A phenylalanine on a beta strand, flanked by an acidic patch and an arginine, marks the site studied here on the sulfur carrier protein ThiS from Victivallales. The binder is a nanobody. Nothing is measured in the laboratory: structures and outcomes alike are computed.

Target sequence: MEILWNGVPREISGGITVAEFLAACGMKPEAVVVELNDEITGAEELCRRLNAGDRLNAFRIVAGG

Starting nanobody: QVQLQESGGGLVQAGGSLRLSCAASGQTSSIDHNGWFRQAPGKEREFVALIRVSTGKTYYADSVQGRFTISRDNAETTVYLQMNSLKPEDTAVYYCAAYVLVPDSGGTYYDYWGQGTQVTVSS

In silico complex, binder last:
């Protein structure tokens, strides 16, 4: 399936959660602000599965960690 | 490629208001999102507000929702944070951020930060 990741089309495995995707990208959920389909996503929503056509962005909270 | 400078911080009584400004310079047409973050003494930096440049859509942390407003003057490439009904727990260094999409990176934002401006809210 395809999502829009930080504005760029990205192919992903079906059934993957937001948290699993971020981890696969090397990001810790506590180190980013997550926007999913024009909403800021809280910690409880990170276990949500991604769907085809989802728009997902992550913004680092601090420069260079 | 992007430089940010915050201003407008200071000392204010609880219940008061402040307006922070963040002037951007450099390759400012590439900015996709702007944000405000804050860091209180002994705490981790936390999200305050975010604005999507293309649509003007705004987002707020729960702790500031209804009290703070982020806005952007696209003509002058300046981001503002209007802070109303300030509380002592809003005391922090406030940082402005700019996020630039890197076209050939496969979905990477570069983040740029200002130096921070101190806001102190006395009880």
């Amino acid at each position: 399936m395809e999502i829009l990741w930080n504005g760029v089309p990205r192919e992903i495995s079906g059934g993957i959660t937001v948290a699993e995707f971020l981890a696969a990208c090397g990001m810790k959920p506590e180190a980013v602000v997550v926007e999913l389909n024009d909403e800021i996503t809280g910690a409880e929503e990170l276990c949500r599965r991604l769907n085809a056509g989802d728009r997902l962005n992550a913004f680092r909270i601090v420069a260079g960690g | 490629q992007v430089q940010l400078q915050e201003s407008g911080g200071g000392l204010v009584q609880a219940g008061g208001s402040l307006r922070l400004s963040c002037a951007a310079s450099g390759q400012t047409s590439s900015i996709d999102h702007n944000g405000w973050f804050r860091q209180a003494p002994g705490k981790e930096r936390e999200f305050v507000a975010l604005i999507r440049v293309s649509t003007g859509k705004t987002y707020y942390a729960d702790s500031v929702q209804g009290r703070f407003t982020i806005s952007r003057d696209n003509a002058e490439t300046t981001v503002y944070l209007q802070m109303n009904s300030l509380k002592p727990e809003d005391t922090a260094v406030y940082y402005c951020a700019a996020y630039v999409l890197v076209p050939d990176s496969g979905g990477t934002y570069y983040d740029y930060w200002g130096q921070g401006t101190q806001v102190t809210v006395s009880s």

Numbering is sequential along each chain and follows no antibody scheme. Initially, the target's Phe59 is surrounded by the binder's His33, Leu50, Tyr99 and Tyr109. CDR2 faces the target's acidic Glu35, Asp38 and Glu39, while CDR3 reaches its Asn6 and Arg60. All mutations are in the binder.

## Candidate 1

With tyrosine 59 to glutamate and tyrosine 109 to serine, affinity in silico declines relative to the starting design. In CDR2, Tyr59 hydrogen-bonds to the target's Glu35 and lies against Asp38. Glutamate loses both contacts and brings negative charge to an acidic surface. In CDR3, serine is too small to replace the Tyr109 ring against the target's Asn6 and Phe59. Either loss could explain the decline.

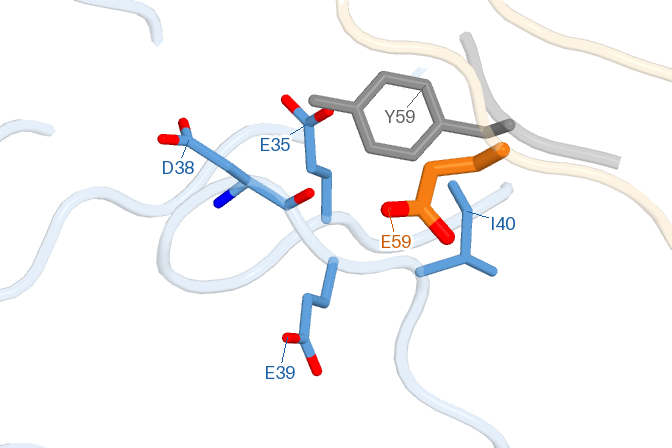
Tyrosine 59 to glutamate near the target's Glu35, Asp38, Glu39 and Ile40, with the old side chain gray, the new one orange and target residues blue. Dashes in these pictures mark polar contacts in a single prediction; the text follows the consensus of the predictions, so the two can differ.

## Candidate 2

For binding to the target, histidine 33 to leucine with tyrosine 109 to arginine is predicted to be neutral. Leucine, in CDR1, still rests on the target's Phe59 but cannot hydrogen-bond to Glu35. Arginine preserves the packing at 109 and adds hydrogen bonds to the target's Asn6 and Asn57, while the binder's Arg52 loses its salt bridge to Asp38. Gains and losses may cancel, and the starting design is retained.

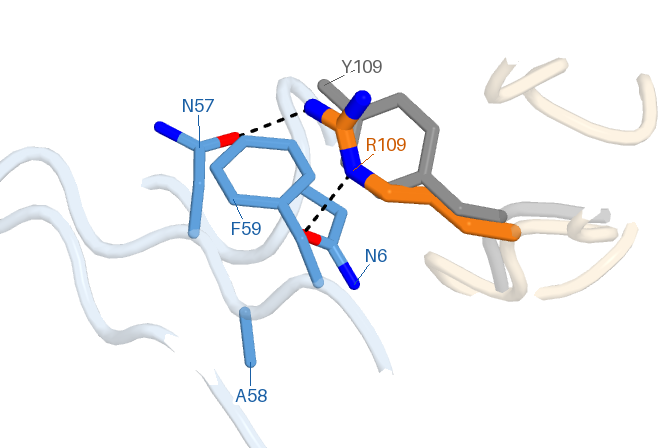
Tyrosine 109 to arginine beside the target's Asn6, Asn57 and Phe59.

## Candidate 3

In the variant combining tyrosine 99 to lysine and glycine 107 to tyrosine, modelled recognition of the target is far poorer. No reliable complex emerges. Both positions are in CDR3: Tyr99 ordinarily lies against the target's Phe59 and hydrogen-bonds to the Arg60 backbone, while the Gly107 backbone bonds to Trp5 and Asn6. Losing the first ring or crowding the loop with a new one could be responsible.

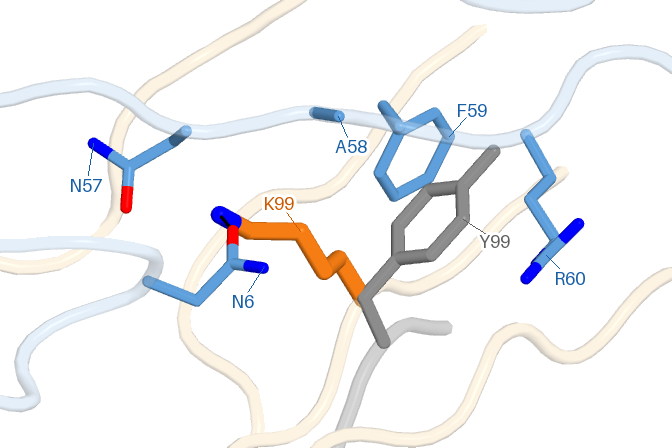
Tyrosine 99 to lysine near the target's Phe59 and Arg60.

## Candidate 4

With histidine 33 to arginine and proline 103 to leucine, computed affinity improves over the starting design. Arginine turns the hydrogen bond with the target's Glu35 into a salt bridge and stays against Phe59, suiting a spot where acid and ring adjoin. In CDR3, leucine reaches the target's Gly7, whereas proline makes no lasting contact. The binder's Lys57 also gains a salt bridge to Glu39 and a hydrogen bond to the Asp38 backbone. Their shares of the gain are unresolved, and both mutations carry forward in the best design so far.

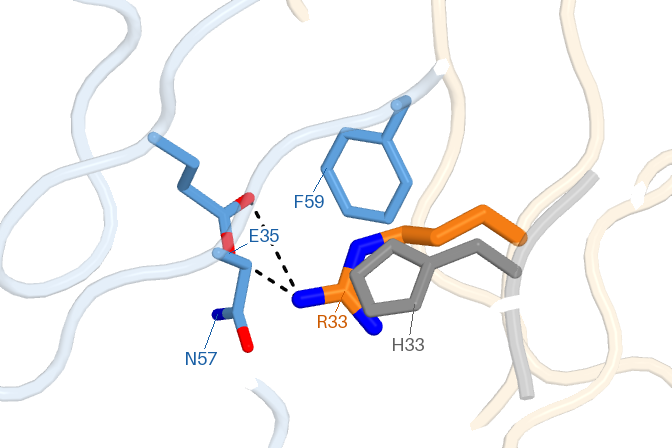
Histidine 33 to arginine beside the target's Glu35, Asn57 and Phe59.

## Candidate 5

Tyrosine 99 to valine with tyrosine 109 to methionine is predicted to be strongly detrimental to binding. Both original rings lie against the target's Phe59, and without them the nanobody finds no dependable placement. The replacements are hydrophobic, which suggests that shape or hydrogen bonding matters in at least one of these positions.

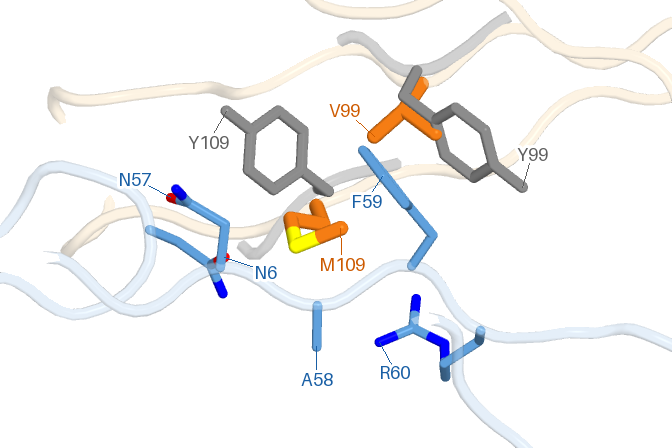
Tyrosine 99 to valine and tyrosine 109 to methionine around the target's Asn6, Phe59 and Arg60.

## Candidate 6

With tyrosine 99 to alanine and aspartate 111 to glutamate, predicted recognition is much poorer, and the binding mode is uncertain. Asp111, in CDR3, normally forms a salt bridge with the target's Arg60 and a hydrogen bond to the Gly64 backbone. Glutamate conserves that charge, so removal of the Tyr99 ring is the likelier cause, although the extra length at 111 may also matter.

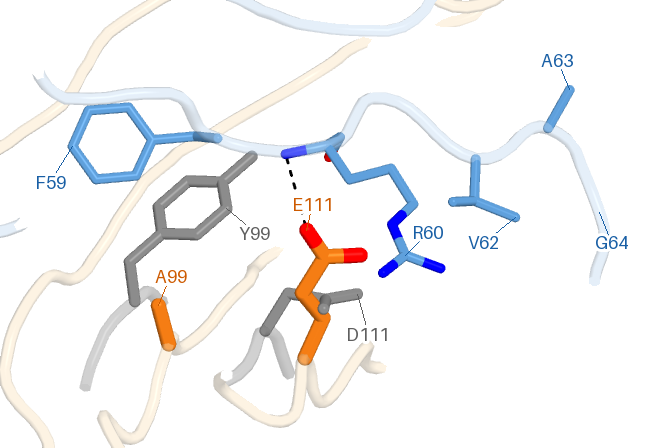
Tyrosine 99 to alanine and aspartate 111 to glutamate near the target's Phe59, Arg60 and Gly64.

## Candidate 7

With arginine 33 to glutamate and aspartate 111 to arginine, affinity in silico falls far below that of the best design so far. The mutations reverse the binder's charges opposite the target's Glu35 and Arg60, respectively. No credible complex is obtained, plausibly because attraction becomes repulsion.

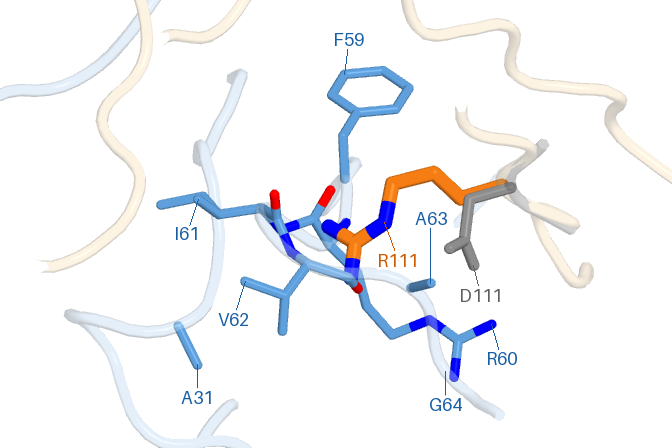
Aspartate 111 to arginine near the target's Arg60, with the variant overlaid on the earlier design's pose.

## Candidate 8

For binding, arginine 52 to valine with lysine 57 to arginine is expected to be neutral. Valine gives up the CDR2 salt bridge to the target's Asp38. Arg57 keeps the hydrogen bond to that residue's backbone and packs against it, but loses the salt bridge to Glu39. These ion pairs appear dispensable, or else are offset by new packing. Neither mutation is adopted.

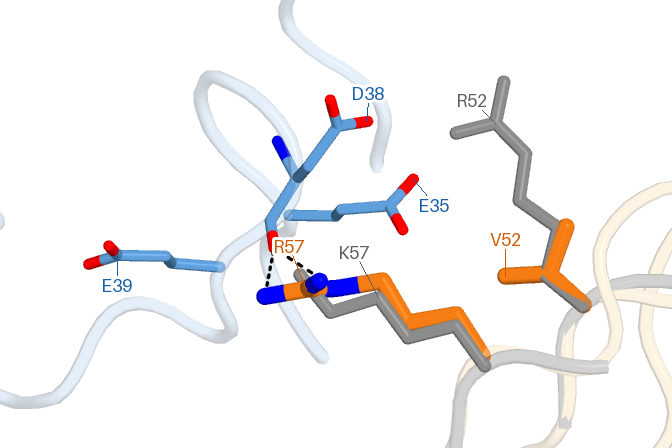
Arginine 52 to valine and lysine 57 to arginine facing the target's Glu35, Asp38 and Glu39.

## Candidate 9

In the variant with lysine 57 to tyrosine and tyrosine 59 to valine, modelled recognition is poorer. Tyr57 merely rests on the target's Asp38, without lysine's polar contacts. Val59 still touches the target's Ile40 but loses the hydrogen bonds to Glu35 and the Asp38 backbone. Packing alone seems insufficient on this acidic patch.

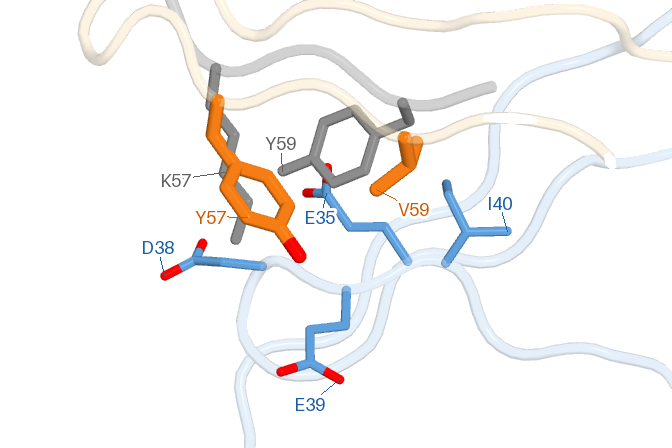
Lysine 57 to tyrosine and tyrosine 59 to valine beside the target's Glu35, Asp38, Glu39 and Ile40.

## Candidate 10

With tyrosine 99 to glycine and glycine 107 to asparagine, computed affinity drops sharply, and no convincing arrangement is found. Glycine removes the entire side chain that meets the target's Phe59 and Arg60. Asparagine may also restrict the loop where the Gly107 backbone bonds to the target's Asn6.

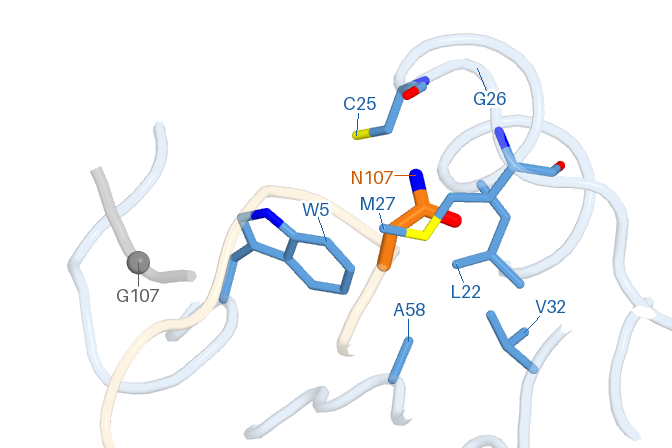
Glycine 107 to asparagine, overlaid on the earlier design's pose, with target residues including Trp5, Met27 and Ala58.

## Candidate 11

Tyrosine 99 to tryptophan with glycine 107 to tyrosine is predicted to be highly detrimental. The complex is again poorly defined. Tryptophan preserves aromatic character beside the target's Phe59 but is larger and lacks the hydroxyl. Because Tyr107 accompanies it, as in candidate 3, the result does not establish that tryptophan itself is unacceptable.

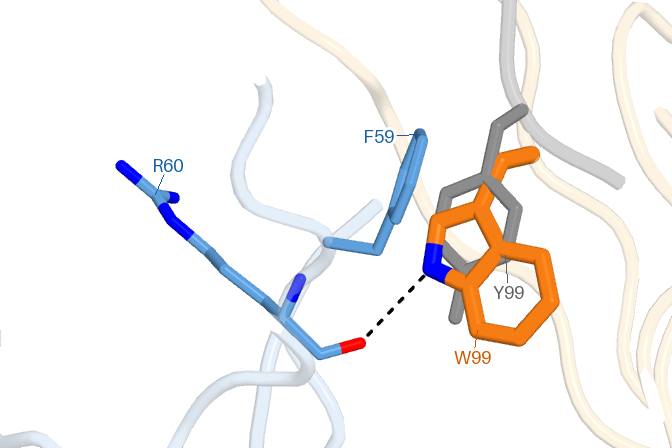
Tyrosine 99 to tryptophan beside the target's Phe59 and Arg60.

## Candidate 12

In the variant with threonine 108 to aspartate and tyrosine 110 to glutamate, predicted recognition is better. Thr108 only grazes the target's Asn6, whereas aspartate forms a salt bridge with Arg60. Glu110 brushes the same arginine, and the binder's Tyr109 gains a backbone hydrogen bond to it. Added negative charge in CDR3 probably complements Arg60, though neither mutation is tested alone. Both join the best design so far.

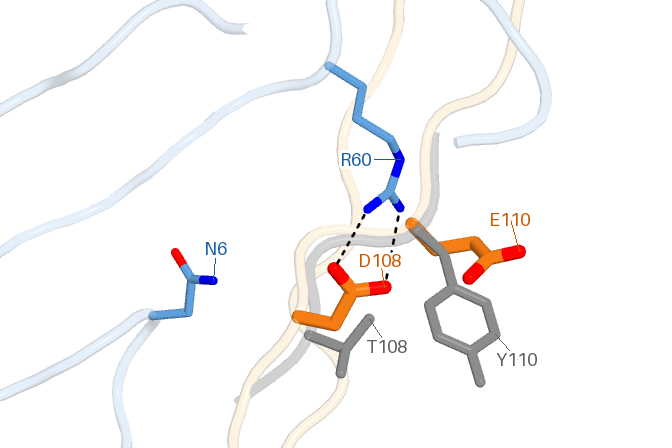
Threonine 108 to aspartate and tyrosine 110 to glutamate near the target's Asn6 and Arg60.

## Candidate 13

With arginine 33 to tyrosine and glycine 106 to tryptophan, affinity in silico declines relative to the best design so far. Tyrosine keeps contact with the target's Phe59 but reduces the Glu35 salt bridge to a hydrogen bond. The binder's Lys57 and Tyr59 also lose polar contacts with the acidic patch. A new backbone hydrogen bond from Trp106, in CDR3, to the target's Trp5 apparently does not compensate.

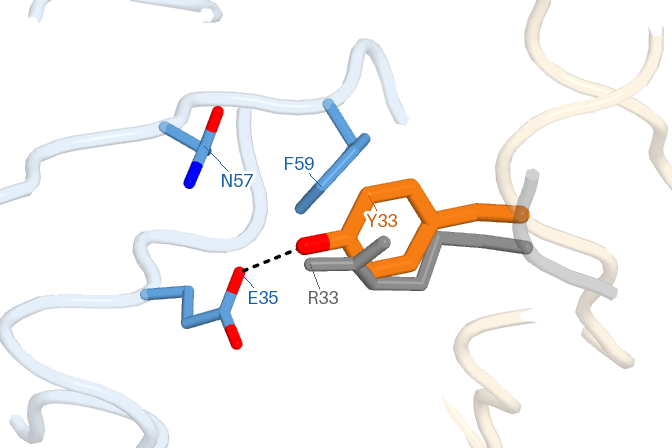
Arginine 33 to tyrosine beside the target's Glu35, Asn57 and Phe59.

## Candidate 14

For binding, asparagine 34 to aspartate with leucine 101 to glutamine is modelled as detrimental. In CDR3, glutamine exchanges leucine's packing against the target's Asn6 for a hydrogen bond to its backbone. Position 34, in CDR1, makes no persistent target contact in either form. The contacts offer no clear explanation.

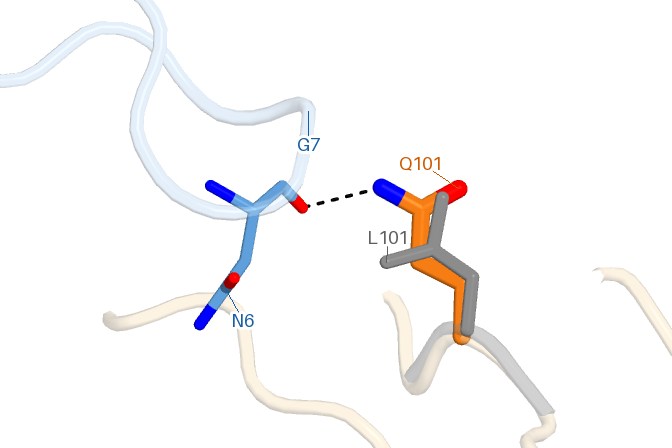
Leucine 101 to glutamine near the target's Asn6 and Gly7.

## Candidate 15

With tyrosine 59 to threonine and glycine 107 to glutamine, predicted recognition is poorer. Threonine retains only the contact with the target's Ile40, its hydroxyl presumably too close to the backbone to reach Glu35 or Asp38. Gln107 bonds through its backbone to the target's Asn6 and rests on Val8, so some side chains can fit there. The decline resembles those of the earlier Tyr59 replacements.

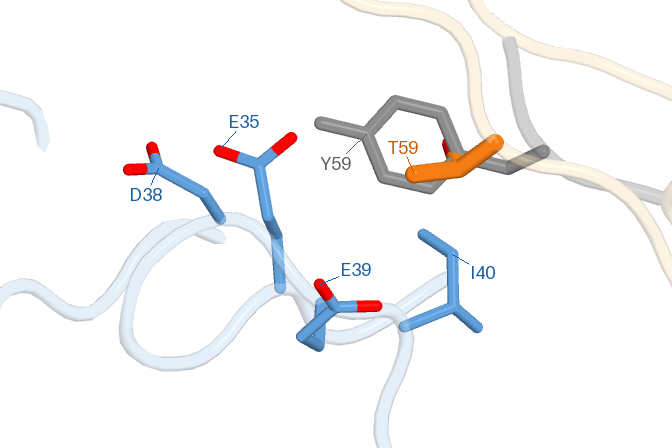
Tyrosine 59 to threonine near the target's Glu35, Asp38, Glu39 and Ile40.

## Candidate 16

With glycine 107 to tyrosine and aspartate 111 to tryptophan, computed affinity falls steeply, and the nanobody cannot be placed with confidence. Tryptophan removes a carboxylate paired with the target's Arg60, while tyrosine adds bulk where glycine skims Trp5, Asn6 and Val8. Either could disrupt CDR3.

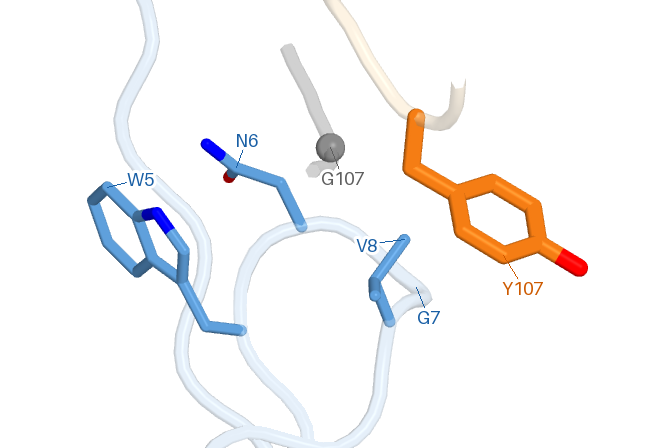
Glycine 107 to tyrosine near the target's Trp5, Asn6 and Val8, with the variant overlaid on the earlier design's pose.

## Candidate 17

Leucine 103 to glutamate with tyrosine 109 to asparagine is predicted to be severely detrimental. The nanobody adopts a different pose. Glutamate loses leucine's contact with the target's Val8, and Asn109 touches only Arg60, leaving Asn6, Asn57 and Phe59 without the tyrosine ring. Lost packing may drive the shift.

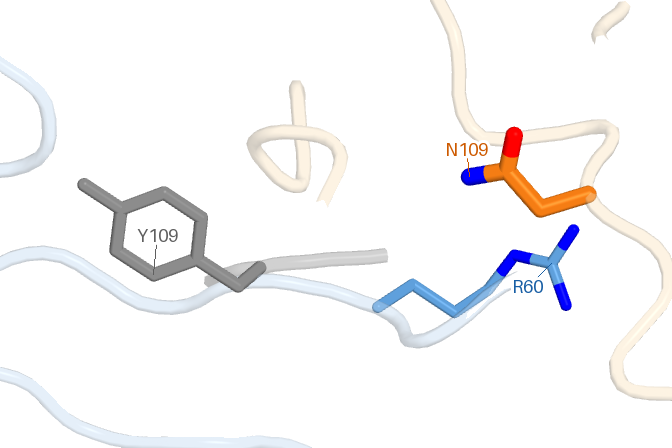
Tyrosine 109 to asparagine near the target's Arg60, with the earlier binder overlaid on the new pose.

## What the target favors

The best design overall is candidate 12, carrying histidine 33 to arginine, proline 103 to leucine, threonine 108 to aspartate and tyrosine 110 to glutamate. Its predicted binding is far better than that of the starting design, although confidence in the interface is only moderate.

Final nanobody: QVQLQESGGGLVQAGGSLRLSCAASGQTSSIDRNGWFRQAPGKEREFVALIRVSTGKTYYADSVQGRFTISRDNAETTVYLQMNSLKPEDTAVYYCAAYVLVLDSGGDYEDYWGQGTQVTVSS

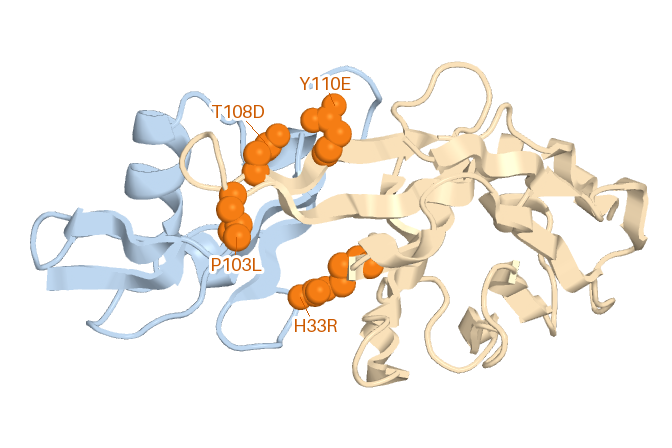
The final complex, with the target pale blue, the binder pale orange and side chains that differ from the start as orange spheres.

The predictions favor large side chains around the target's Phe59: tyrosine at binder position 99, and tyrosine or possibly arginine at 109. They also favor matched charges, with the binder's Arg33 opposite Glu35 and its Asp108 and Asp111 opposite Arg60. The binder's Tyr59 supplies both packing and hydrogen bonds at the acidic patch, where Arg52 appears more replaceable. Leu101 and Leu103 meet the target's Asn6 and Val8. The framework residues Phe37, Arg45, Phe47 and Trp113 cover the target's hydrophobic Val33 and Ile61 to Ala63, but remain untested.

Because mutations come in pairs, individual assignments are inferences. On that basis, the predictions argue against replacing the binder's Tyr99, shortening its side chains at 59 or 109, placing tyrosine at 107, or setting like charges against the target's Glu35 and Arg60.